A binder for this site on ribonuclease VapC, from Gammaproteobacteria, faces a mixed chemical problem. The largely helical surface presents leucines and phenylalanines alongside charged and polar groups. Covering the greasy side chains is generally favorable, but any polar group buried with them needs a partner to replace the water it loses.

Target sequence: MLDTNIVSYFFRKNETVLAKLNAISLENLCISSITAAELIYGAEKRKNAKLSEMVALFLASMEIYDWNYVVAQRYGKLRAELEKSGNVMGNLDLMIAAHALSQNCILVTNDNAFQMIQNLNIENWTLMK

Starting antibody Fv: VH: EVQLQQSGAELVKPGASVKLSCTASGFRIVLFYIHWVKQRPEQGLEWIGRIYALEGDIKYDPKFQGKATITADTSSNSAYLQLSSLTSEDTAVYYCSRSLFRTPLLYWGQGTLVTVSA VL: DIQMTQSPSSLSASLGGKVTITCKASQDIKKYLAWYQHKPGKGPRLLIHYASTLEPGIPSRFSGSGSGRDYSFSISNLEPEDIATYYCLQSDSPPTFGGGTKLEIK

Modelled complex:
Amino acid sequence: MLDTNIVSYFFRKNETVLAKLNAISLENLCISSITAAELIYGAEKRKNAKLSEMVALFLASMEIYDWNYVVAQRYGKLRAELEKSGNVMGNLDLMIAAHALSQNCILVTNDNAFQMIQNLNIENWTLMK
Amino acid sequence: EVQLQQSGAELVKPGASVKLSCTASGFRIVLFYIHWVKQRPEQGLEWIGRIYALEGDIKYDPKFQGKATITADTSSNSAYLQLSSLTSEDTAVYYCSRSLFRTPLLYWGQGTLVTVSA
Amino acid sequence: DIQMTQSPSSLSASLGGKVTITCKASQDIKKYLAWYQHKPGKGPRLLIHYASTLEPGIPSRFSGSGSGRDYSFSISNLEPEDIATYYCLQSDSPPTFGGGTKLEIK
């Protein structure tokens, strides 16, 4: 499951993200509908016809999972546990984390804040490895 | 599984045109460079050109400008090579392959034999 | 427009021996160089990328080295299945192939 920052690195042709994407022999890429919303918002805000076309083509090529009631149940439990332990995370990031957990996906991100979430599998494709 | 399936062998007359297809499975062609490579038995491998549909970017080797036309159809997940004004020098096996920018041509189709004969 | 000069054009060697093939680029290609094996009736097979990185499943008797404009590829402990034509490919700009090296085993 790719987050918005990783998709942005792909559009900007970041070499480590491109190398990771090109090395995949099976097509297992997906995004949350939350990430889709962020990409669409970015395109609408920029008012750039070429960017809007690229985002549309990208989204049409991706498996987009809906953020639904099952994910909401996971989110509510996760948020309560984090607040009880005194941890703070942005609401959109926590929604994406709950979505990745619900789908048993690896979350691909460069944001270290996700490391506070127990049992979330994280990869950072901006790092050499 | 990443695969590139090419269209079948072609027997064509000089002066005609031919259109070869390359259909991807296991990935979306819009996200990758799709290349075409010519192989003649005694001439080795020659890069013809590539397409990157996400950006609408098409490039050709100068030797193939005017000879080759590369297109893609994202709805069928396919790329195409059209060869025009065929001569005996166009008799070859034609491969499609996938890369991403400076990465190598890692995945290859099985090749399509084009025979130009009077 | 980057030209690749591959040498030699043909080689003959004994089983268990070692061969070396070279490619020279017309300009610095920053190690964006790959080596391919090509057998009749099959598509090209990637052996090495980024000058020296061996692809998964390729035996360690294949090796590559080089930087800048000068690159080399070696096969040690030659086996009968190594009979093929070998190509270098630069990918720093629009790709270009070397002229190829036909390997025969006597």

The prefixes H: and L: mark the binder's heavy and light chains, and unprefixed residues belong to the target. Numbering is sequential along each chain. None of these binders has been made or tested, so all structures and binding effects are predictions. Each variant is compared with the parent sequence, meaning the best design so far.

## Variant 1

Can H:G26F + H:V30R + H:Y107N be regarded as beneficial for predicted engagement of the target?

Result: No, it is predicted to be highly detrimental. In the parent sequence, H:Gly26 grazes Leu26 and Glu27, H:Val30 grazes Leu57 and Ser61, and H:Tyr107 rests against Ser25. The variant cannot be placed reliably on the target, so there are no new contacts to explain the loss.

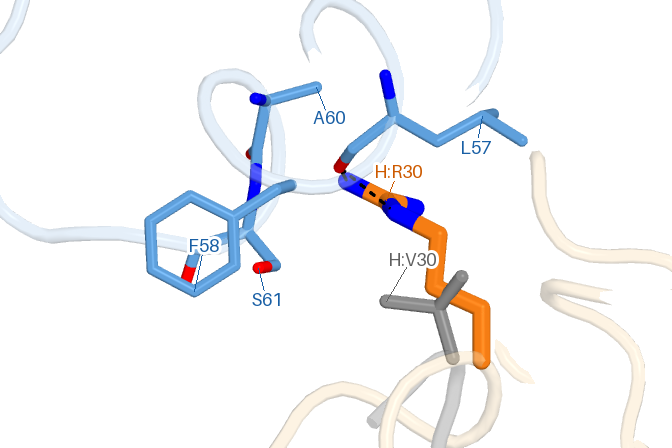
H:V30R near Leu57, Phe58, Ala60 and Ser61, with the old side chain gray, the new one orange and target residues blue. Throughout, dashed lines are the polar contacts of just the one model drawn; the discussion ignores those that don't recur across predictions.

## Variant 2

Does H:G26A + H:S99I weaken or strengthen predicted binding?

Result: It weakens it greatly. H:Gly26 and H:Ser99 make only marginal contact beforehand, the latter with Asn22, and the variant's position on the target is uncertain. Losing glycine's backbone freedom or adding isoleucine's branched bulk may distort a loop, but neither explanation is isolated.

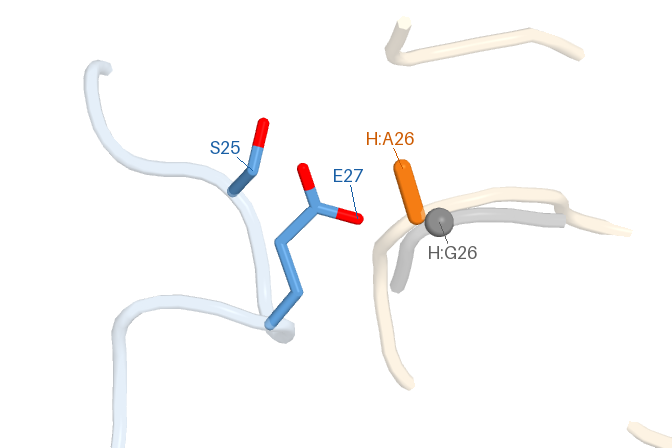
H:G26A near Ser25 and Glu27.

## Variant 3

Is H:L100M expected to harm binding?

Result: No, it is likely beneficial, and this becomes the parent sequence. H:Leu100, in CDR-H3, lies against Leu18, Leu21 and Asn22. Methionine keeps these partners and reaches Phe10, plausibly because it is longer and more flexible while still nonpolar. Elsewhere, H:Tyr33 gains a hydrogen bond to Lys13 and H:Leu54 meets Phe11, although H:Phe101 leaves Leu18.

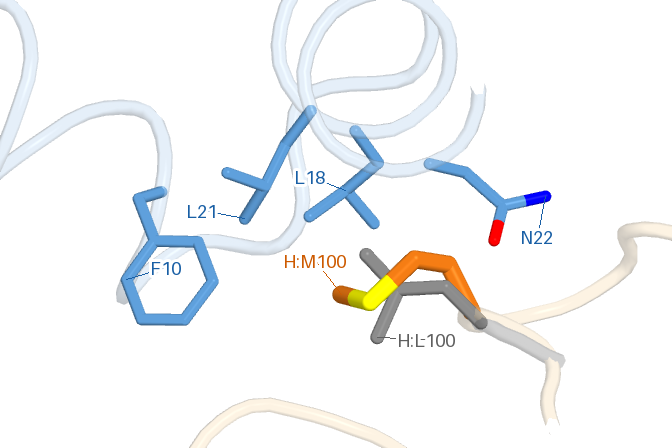
H:L100M with Phe10, Leu18, Leu21 and Asn22.

## Variant 4

Should H:F101Y + H:L106R + H:Y107W be considered a downgrade from the parent sequence?

Result: No, it is a predicted upgrade, and all three CDR-H3 substitutions carry forward. H:Trp107 turns a glancing contact into packing against Ser25 and a hydrogen bond to the Asn22 backbone, a role that suits its indole NH. H:Arg106 rests on Ala23, whereas leucine only brushes Asn22. H:Tyr101 stays against Lys13, while H:Tyr33 loses its hydrogen bond there. The tryptophan is an appealing explanation, but its share cannot be separated.

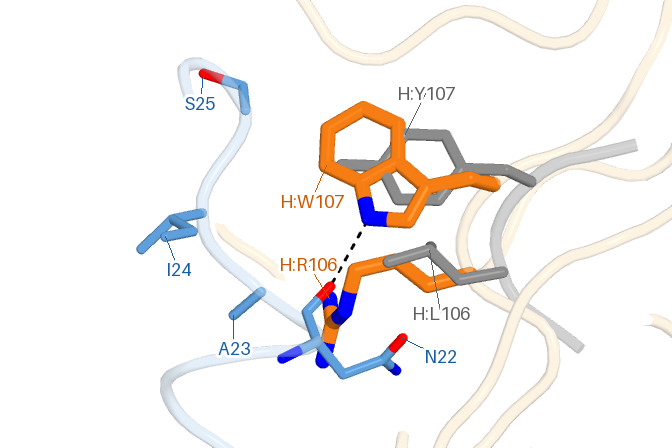
H:Y107W + H:L106R with Asn22, Ala23, Ile24 and Ser25.

## Variant 5

Can H:A53L + H:M100L be regarded as beneficial for modelled engagement?

Result: Yes, it is beneficial in the prediction and becomes the parent sequence. Methionine in the preceding parent contacts only Leu18 and Asn22, and the restored H:Leu100 recovers Leu21. H:Leu53, in CDR-H2, merely skims Leu57, as alanine does. H:Val30 now settles against Leu57 and H:Thr103 against Leu18, while H:Glu55 leaves Met54. Given variant 3, either the preference at H:100 depends on its surroundings, or H:Leu53 helps indirectly, or both.

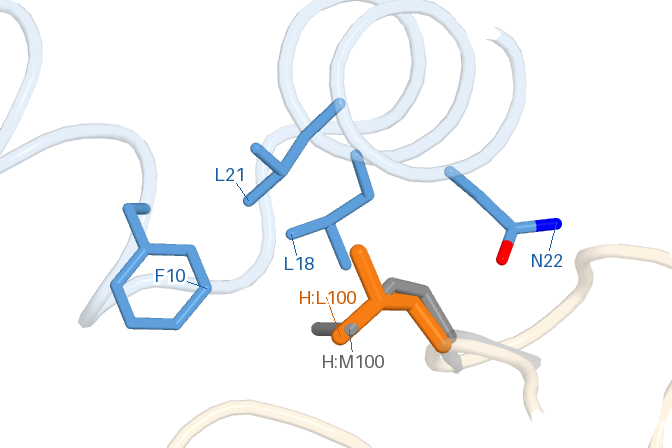
H:M100L with Phe10, Leu18, Leu21 and Asn22.

## Variant 6

Does H:R28W + H:L53I + H:T103H weaken or strengthen computed binding?

Result: It weakens it. H:Trp28 keeps arginine's contact with Ser61, hydrogen-bonds to that residue's backbone and reaches Leu26, while H:Ile53 remains peripheral. H:His103 touches Leu18 and Ala19 but gives up threonine's hydrogen bond to Asn22, and the H:Pro104 backbone loses its bond to Asn22 too. The losses around this asparagine may outweigh the gains in CDR-H1.

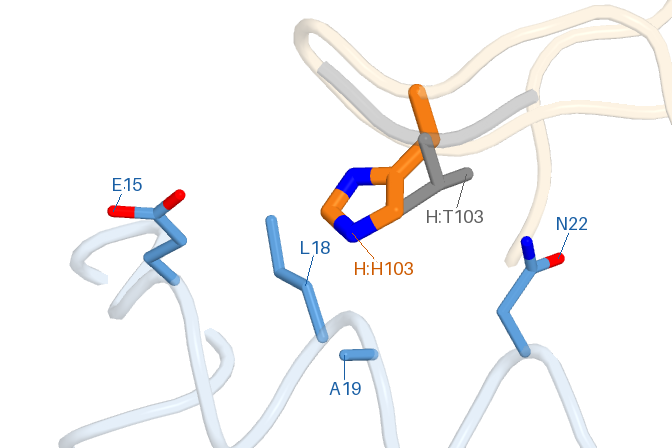
H:T103H with Glu15, Leu18, Ala19 and Asn22.

## Variant 7

Is H:Y33G + H:L100Y predicted to harm binding?

Result: Yes, it is likely harmful. H:Tyr100 keeps Leu18, reaches Phe10 and hydrogen-bonds to Lys13, but abandons Leu21 and Asn22. H:Thr103 also loses its bond to Asn22, and H:Leu31 leaves Phe10. Glycine at H:33 removes a faint contact with Lys13. A rigid ring may fit poorly in leucine's place, though a loosened CDR-H1 could also contribute.

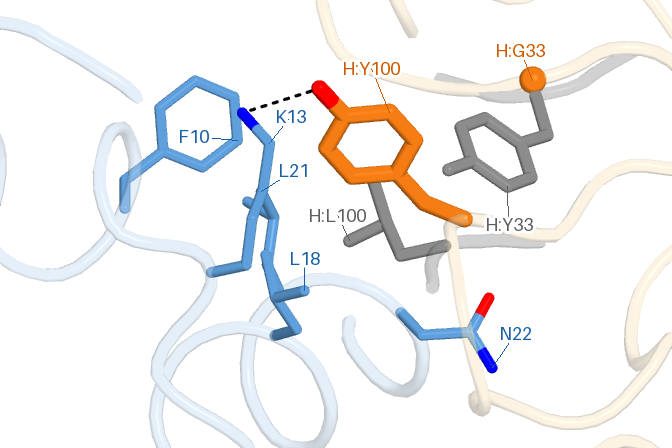
H:L100Y + H:Y33G with Phe10, Lys13, Leu18, Leu21 and Asn22.

## Variant 8

Should H:F32P count as a downgrade from the parent sequence?

Result: Yes, a large predicted downgrade. H:Phe32, in CDR-H1, covers Leu21, whereas proline makes no lasting contact with the target. New contacts from nearby loop residues to Leu26 and Glu27 do not compensate. The cost probably reflects lost hydrophobic packing, proline's restriction of the backbone, or both.

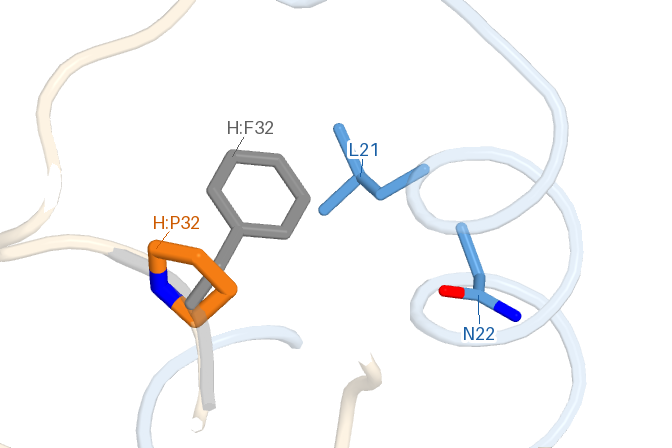
H:F32P near Leu21 and Asn22.

## Variant 9

Can H:R98N be regarded as beneficial for predicted engagement?

Result: No, it is strongly detrimental. H:Arg98, at the base of CDR-H3, hydrogen-bonds to the Asn22 backbone. Asparagine has no steady partner on the target, presumably because it is too short. H:Arg106 picks up a bond to that backbone, but H:Phe32 shifts from Leu21 to Leu26 and H:Thr103 leaves Leu18. This suggests that H:Arg98 also helps position its neighbors.

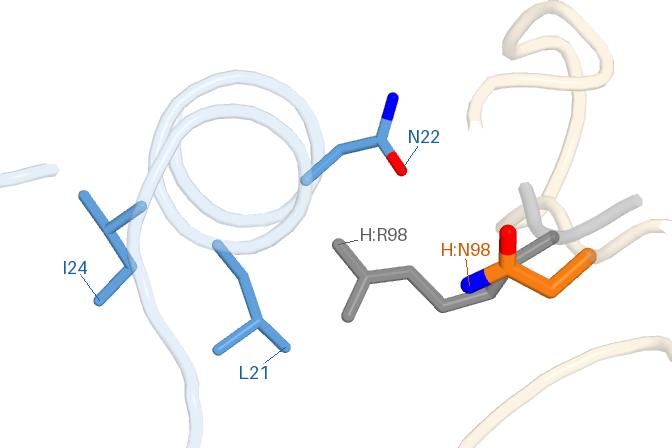
H:R98N near Leu21, Asn22 and Ile24.

## Variant 10

Does H:I29V + L:Y32K + L:D92Y weaken or strengthen predicted binding?

Result: Neither; it is about steady, and the parent sequence stays. L:Tyr32, in CDR-L1, rests against Glu15 and hydrogen-bonds to it, while lysine forms a salt bridge instead. The exchange may be even because pairing charges also costs them hydration. H:29 and L:92 have no persistent target contact before or after.

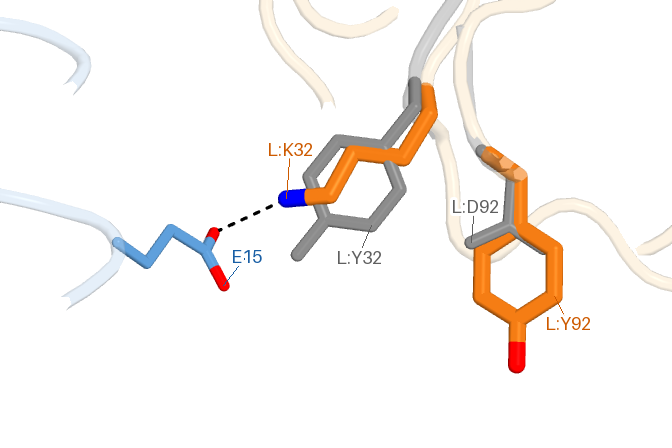
L:Y32K + L:D92Y, shown with Glu15.

## Variant 11

Is H:R106L expected to harm binding?

Result: No, it is likely neutral, and arginine is retained. Both side chains lie against Ala23, so nonpolar carbons appear sufficient and the charge dispensable. This reversal also hints that the gain in variant 4 owes more to its other substitutions.

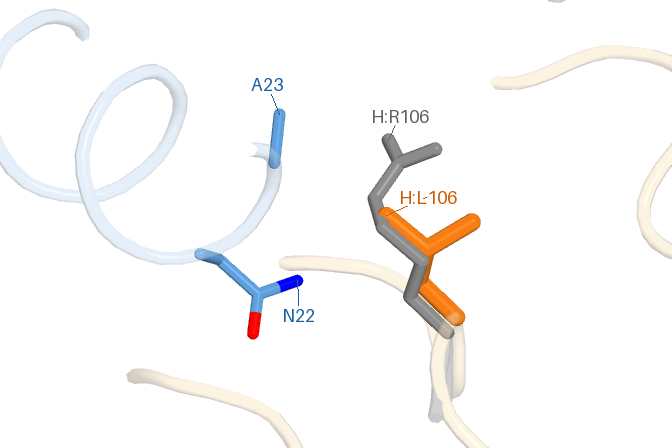
H:R106L near Asn22 and Ala23.

## Variant 12

Should H:S99G + L:I29V be considered a downgrade?

Result: No, the prediction is essentially a lateral move, and neither substitution is kept. Glycine at H:99 brushes Asn22 just as serine does, and neither residue at L:29 engages the target. Trimming these side chains seems to remove little that the interface uses.

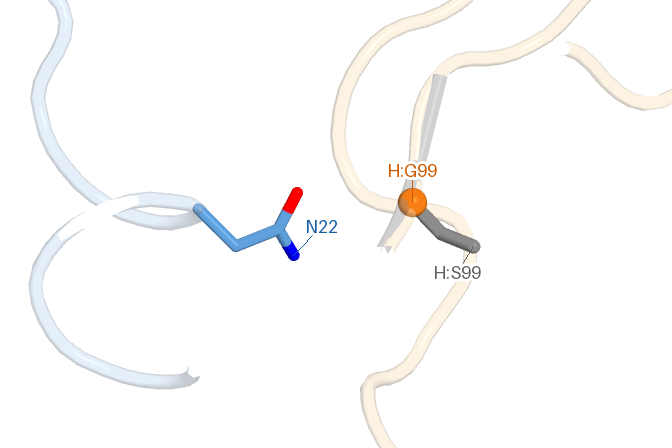
H:S99G near Asn22.

## Variant 13

Can H:L31W + H:Y33D be regarded as beneficial for computed engagement?

Result: No, it is detrimental. H:Leu31 contacts Phe10, Phe58 and Ser61. Tryptophan adds Leu29, Met62 and a hydrogen bond to Ser61 but loses Phe10, and H:Val30 comes away from Leu57. H:Asp33 forms no salt bridge with Lys13, which tyrosine lightly touches. Displaced packing or an unpaired charge could explain why a wider reach does not help.

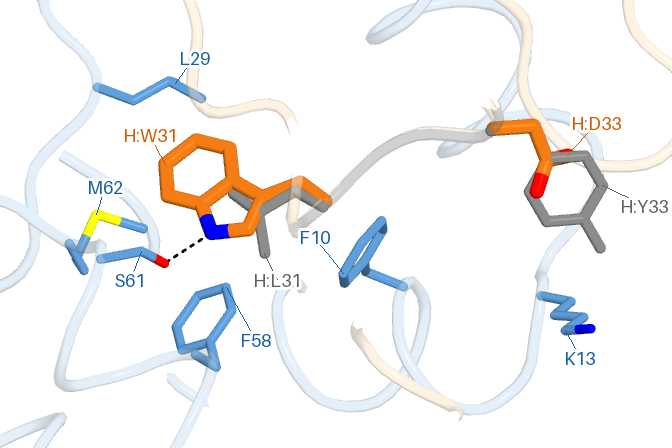
H:L31W + H:Y33D with Phe10, Lys13, Leu29, Phe58, Ser61 and Met62.

## Variant 14

Does H:Y52W + H:L100V + H:Y101T weaken or strengthen modelled binding?

Result: It weakens it sharply. H:Trp52 makes fuller contact with Phe10 than tyrosine does, but H:Val100 no longer reaches Leu21, and H:Thr101 only skims Lys13 and Leu18. H:Thr103 also loses its packing with Leu18, as does L:Tyr32 with Glu15. The shorter, branched side chains plausibly leave the CDR-H3 contact surface underfilled.

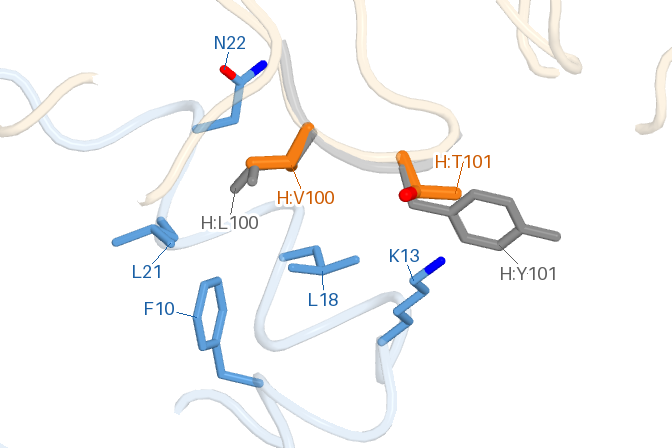
H:L100V + H:Y101T with Phe10, Lys13, Leu18, Leu21 and Asn22.

## Variant 15

Is H:L31I + H:L54F + H:E55V predicted to harm binding?

Result: Yes, it is likely very harmful. Valine removes the salt bridge between H:Glu55 and Lys13 and finds no replacement partner, while H:Ile31 loses Phe58. H:Phe54 keeps leucine's contacts with Phe10, Phe11, Met54 and Phe58 and adds Leu57. The lost charge pair is a reasonable suspect, although altered hydrophobic fit may share the blame.

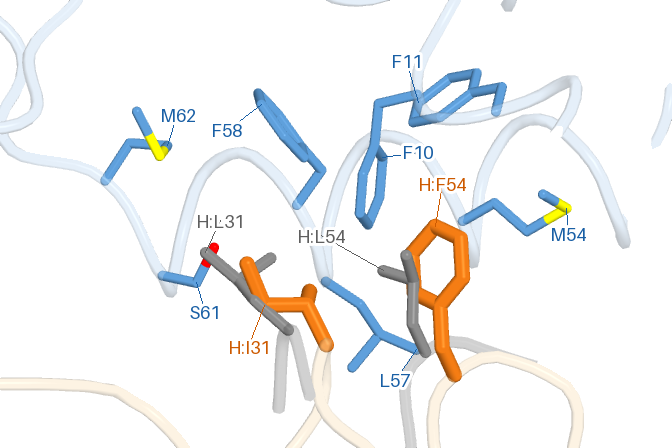
H:L54F + H:L31I with Phe10, Phe11, Met54, Leu57, Phe58, Ser61 and Met62.

## Variant 16

Should H:L100D count as a downgrade from the parent sequence?

Result: Yes, a severe predicted downgrade. Aspartate hydrogen-bonds to Asn22 but loses Leu18 and Leu21, and H:Thr103 loses both its Leu18 contact and its bond to Asn22. A carboxylate is costly to strip of water and makes a poor neighbor for leucines, which probably outweighs its new hydrogen bond.

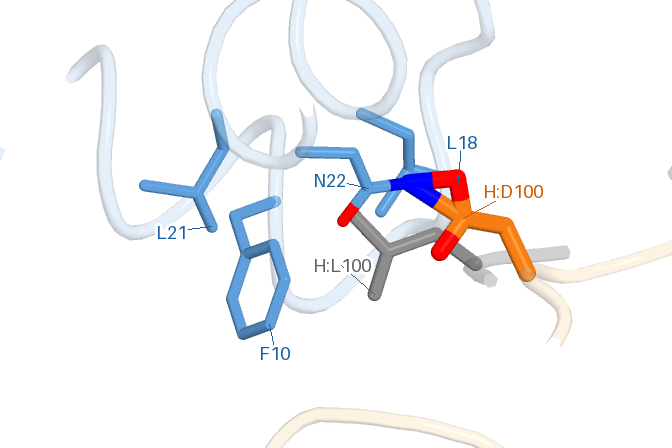
H:L100D with Phe10, Leu18, Leu21 and Asn22.

## Variant 17

Can L:Y32K + L:D92Y be regarded as beneficial for predicted engagement?

Result: No, it is inconsequential and is not kept. As in variant 10, a lysine salt bridge replaces tyrosine's hydrogen bond and packing at Glu15, while L:92, in CDR-L3, stays out of steady contact. The matching outcome suggests that H:I29V matters little in that earlier variant.

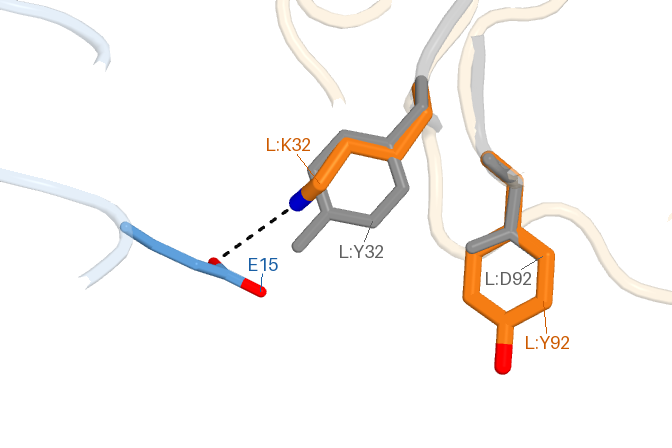
L:Y32K + L:D92Y, shown with Glu15.

## The resulting design

The best design overall is variant 5, which carries H:A53L + H:F101Y + H:L106R + H:Y107W relative to the start. It is predicted to bind far better than the starting Fv, and its interface is modelled with confidence.

Final sequence: VH: EVQLQQSGAELVKPGASVKLSCTASGFRIVLFYIHWVKQRPEQGLEWIGRIYLLEGDIKYDPKFQGKATITADTSSNSAYLQLSSLTSEDTAVYYCSRSLYRTPLRWWGQGTLVTVSA VL: DIQMTQSPSSLSASLGGKVTITCKASQDIKKYLAWYQHKPGKGPRLLIHYASTLEPGIPSRFSGSGSGRDYSFSISNLEPEDIATYYCLQSDSPPTFGGGTKLEIK

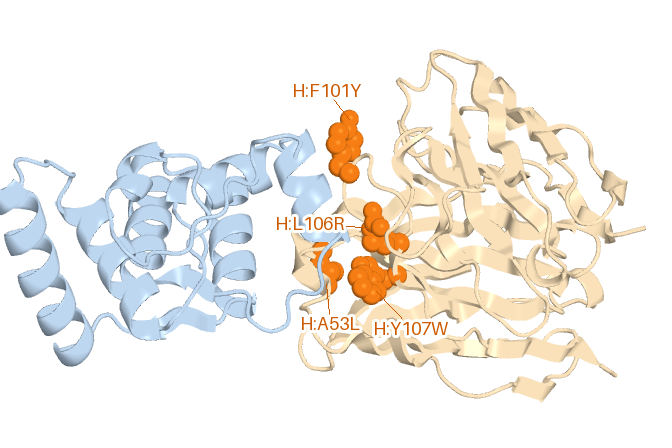
The whole final complex, with the target pale blue, the binder pale orange and side chains that differ from the start as orange spheres.

## What this target wants

The predictions favor a heavy chain that covers the hydrophobic surface while supplying hydrogen bonds around Asn22. Single substitutions give the clearest evidence. H:100 suits a sizable, nonaromatic, nonpolar side chain, leucine or methionine, against Leu18 and Leu21. H:32 suits phenylalanine against Leu21, and H:98 suits arginine, which is long enough to reach the Asn22 backbone.

Combined substitutions give more tentative support to H:Trp107 and H:Thr103 as partners for Asn22, H:Leu31 and H:Leu54 on the patch around Phe10 and Phe58, and H:Glu55 with an aromatic H:101 at Lys13. There is more latitude at H:106, which accepts arginine or leucine, and at L:32, where tyrosine or lysine can partner Glu15.

The predictions disfavor aspartate at H:100, proline at H:32 and shortening H:Arg98 to asparagine. Replacing H:Gly26, or putting valine or tyrosine at H:100, also looks risky, although these changes appear only alongside others. Extra contacts elsewhere are a poor trade when they come with a looser fit around Leu21 and Asn22.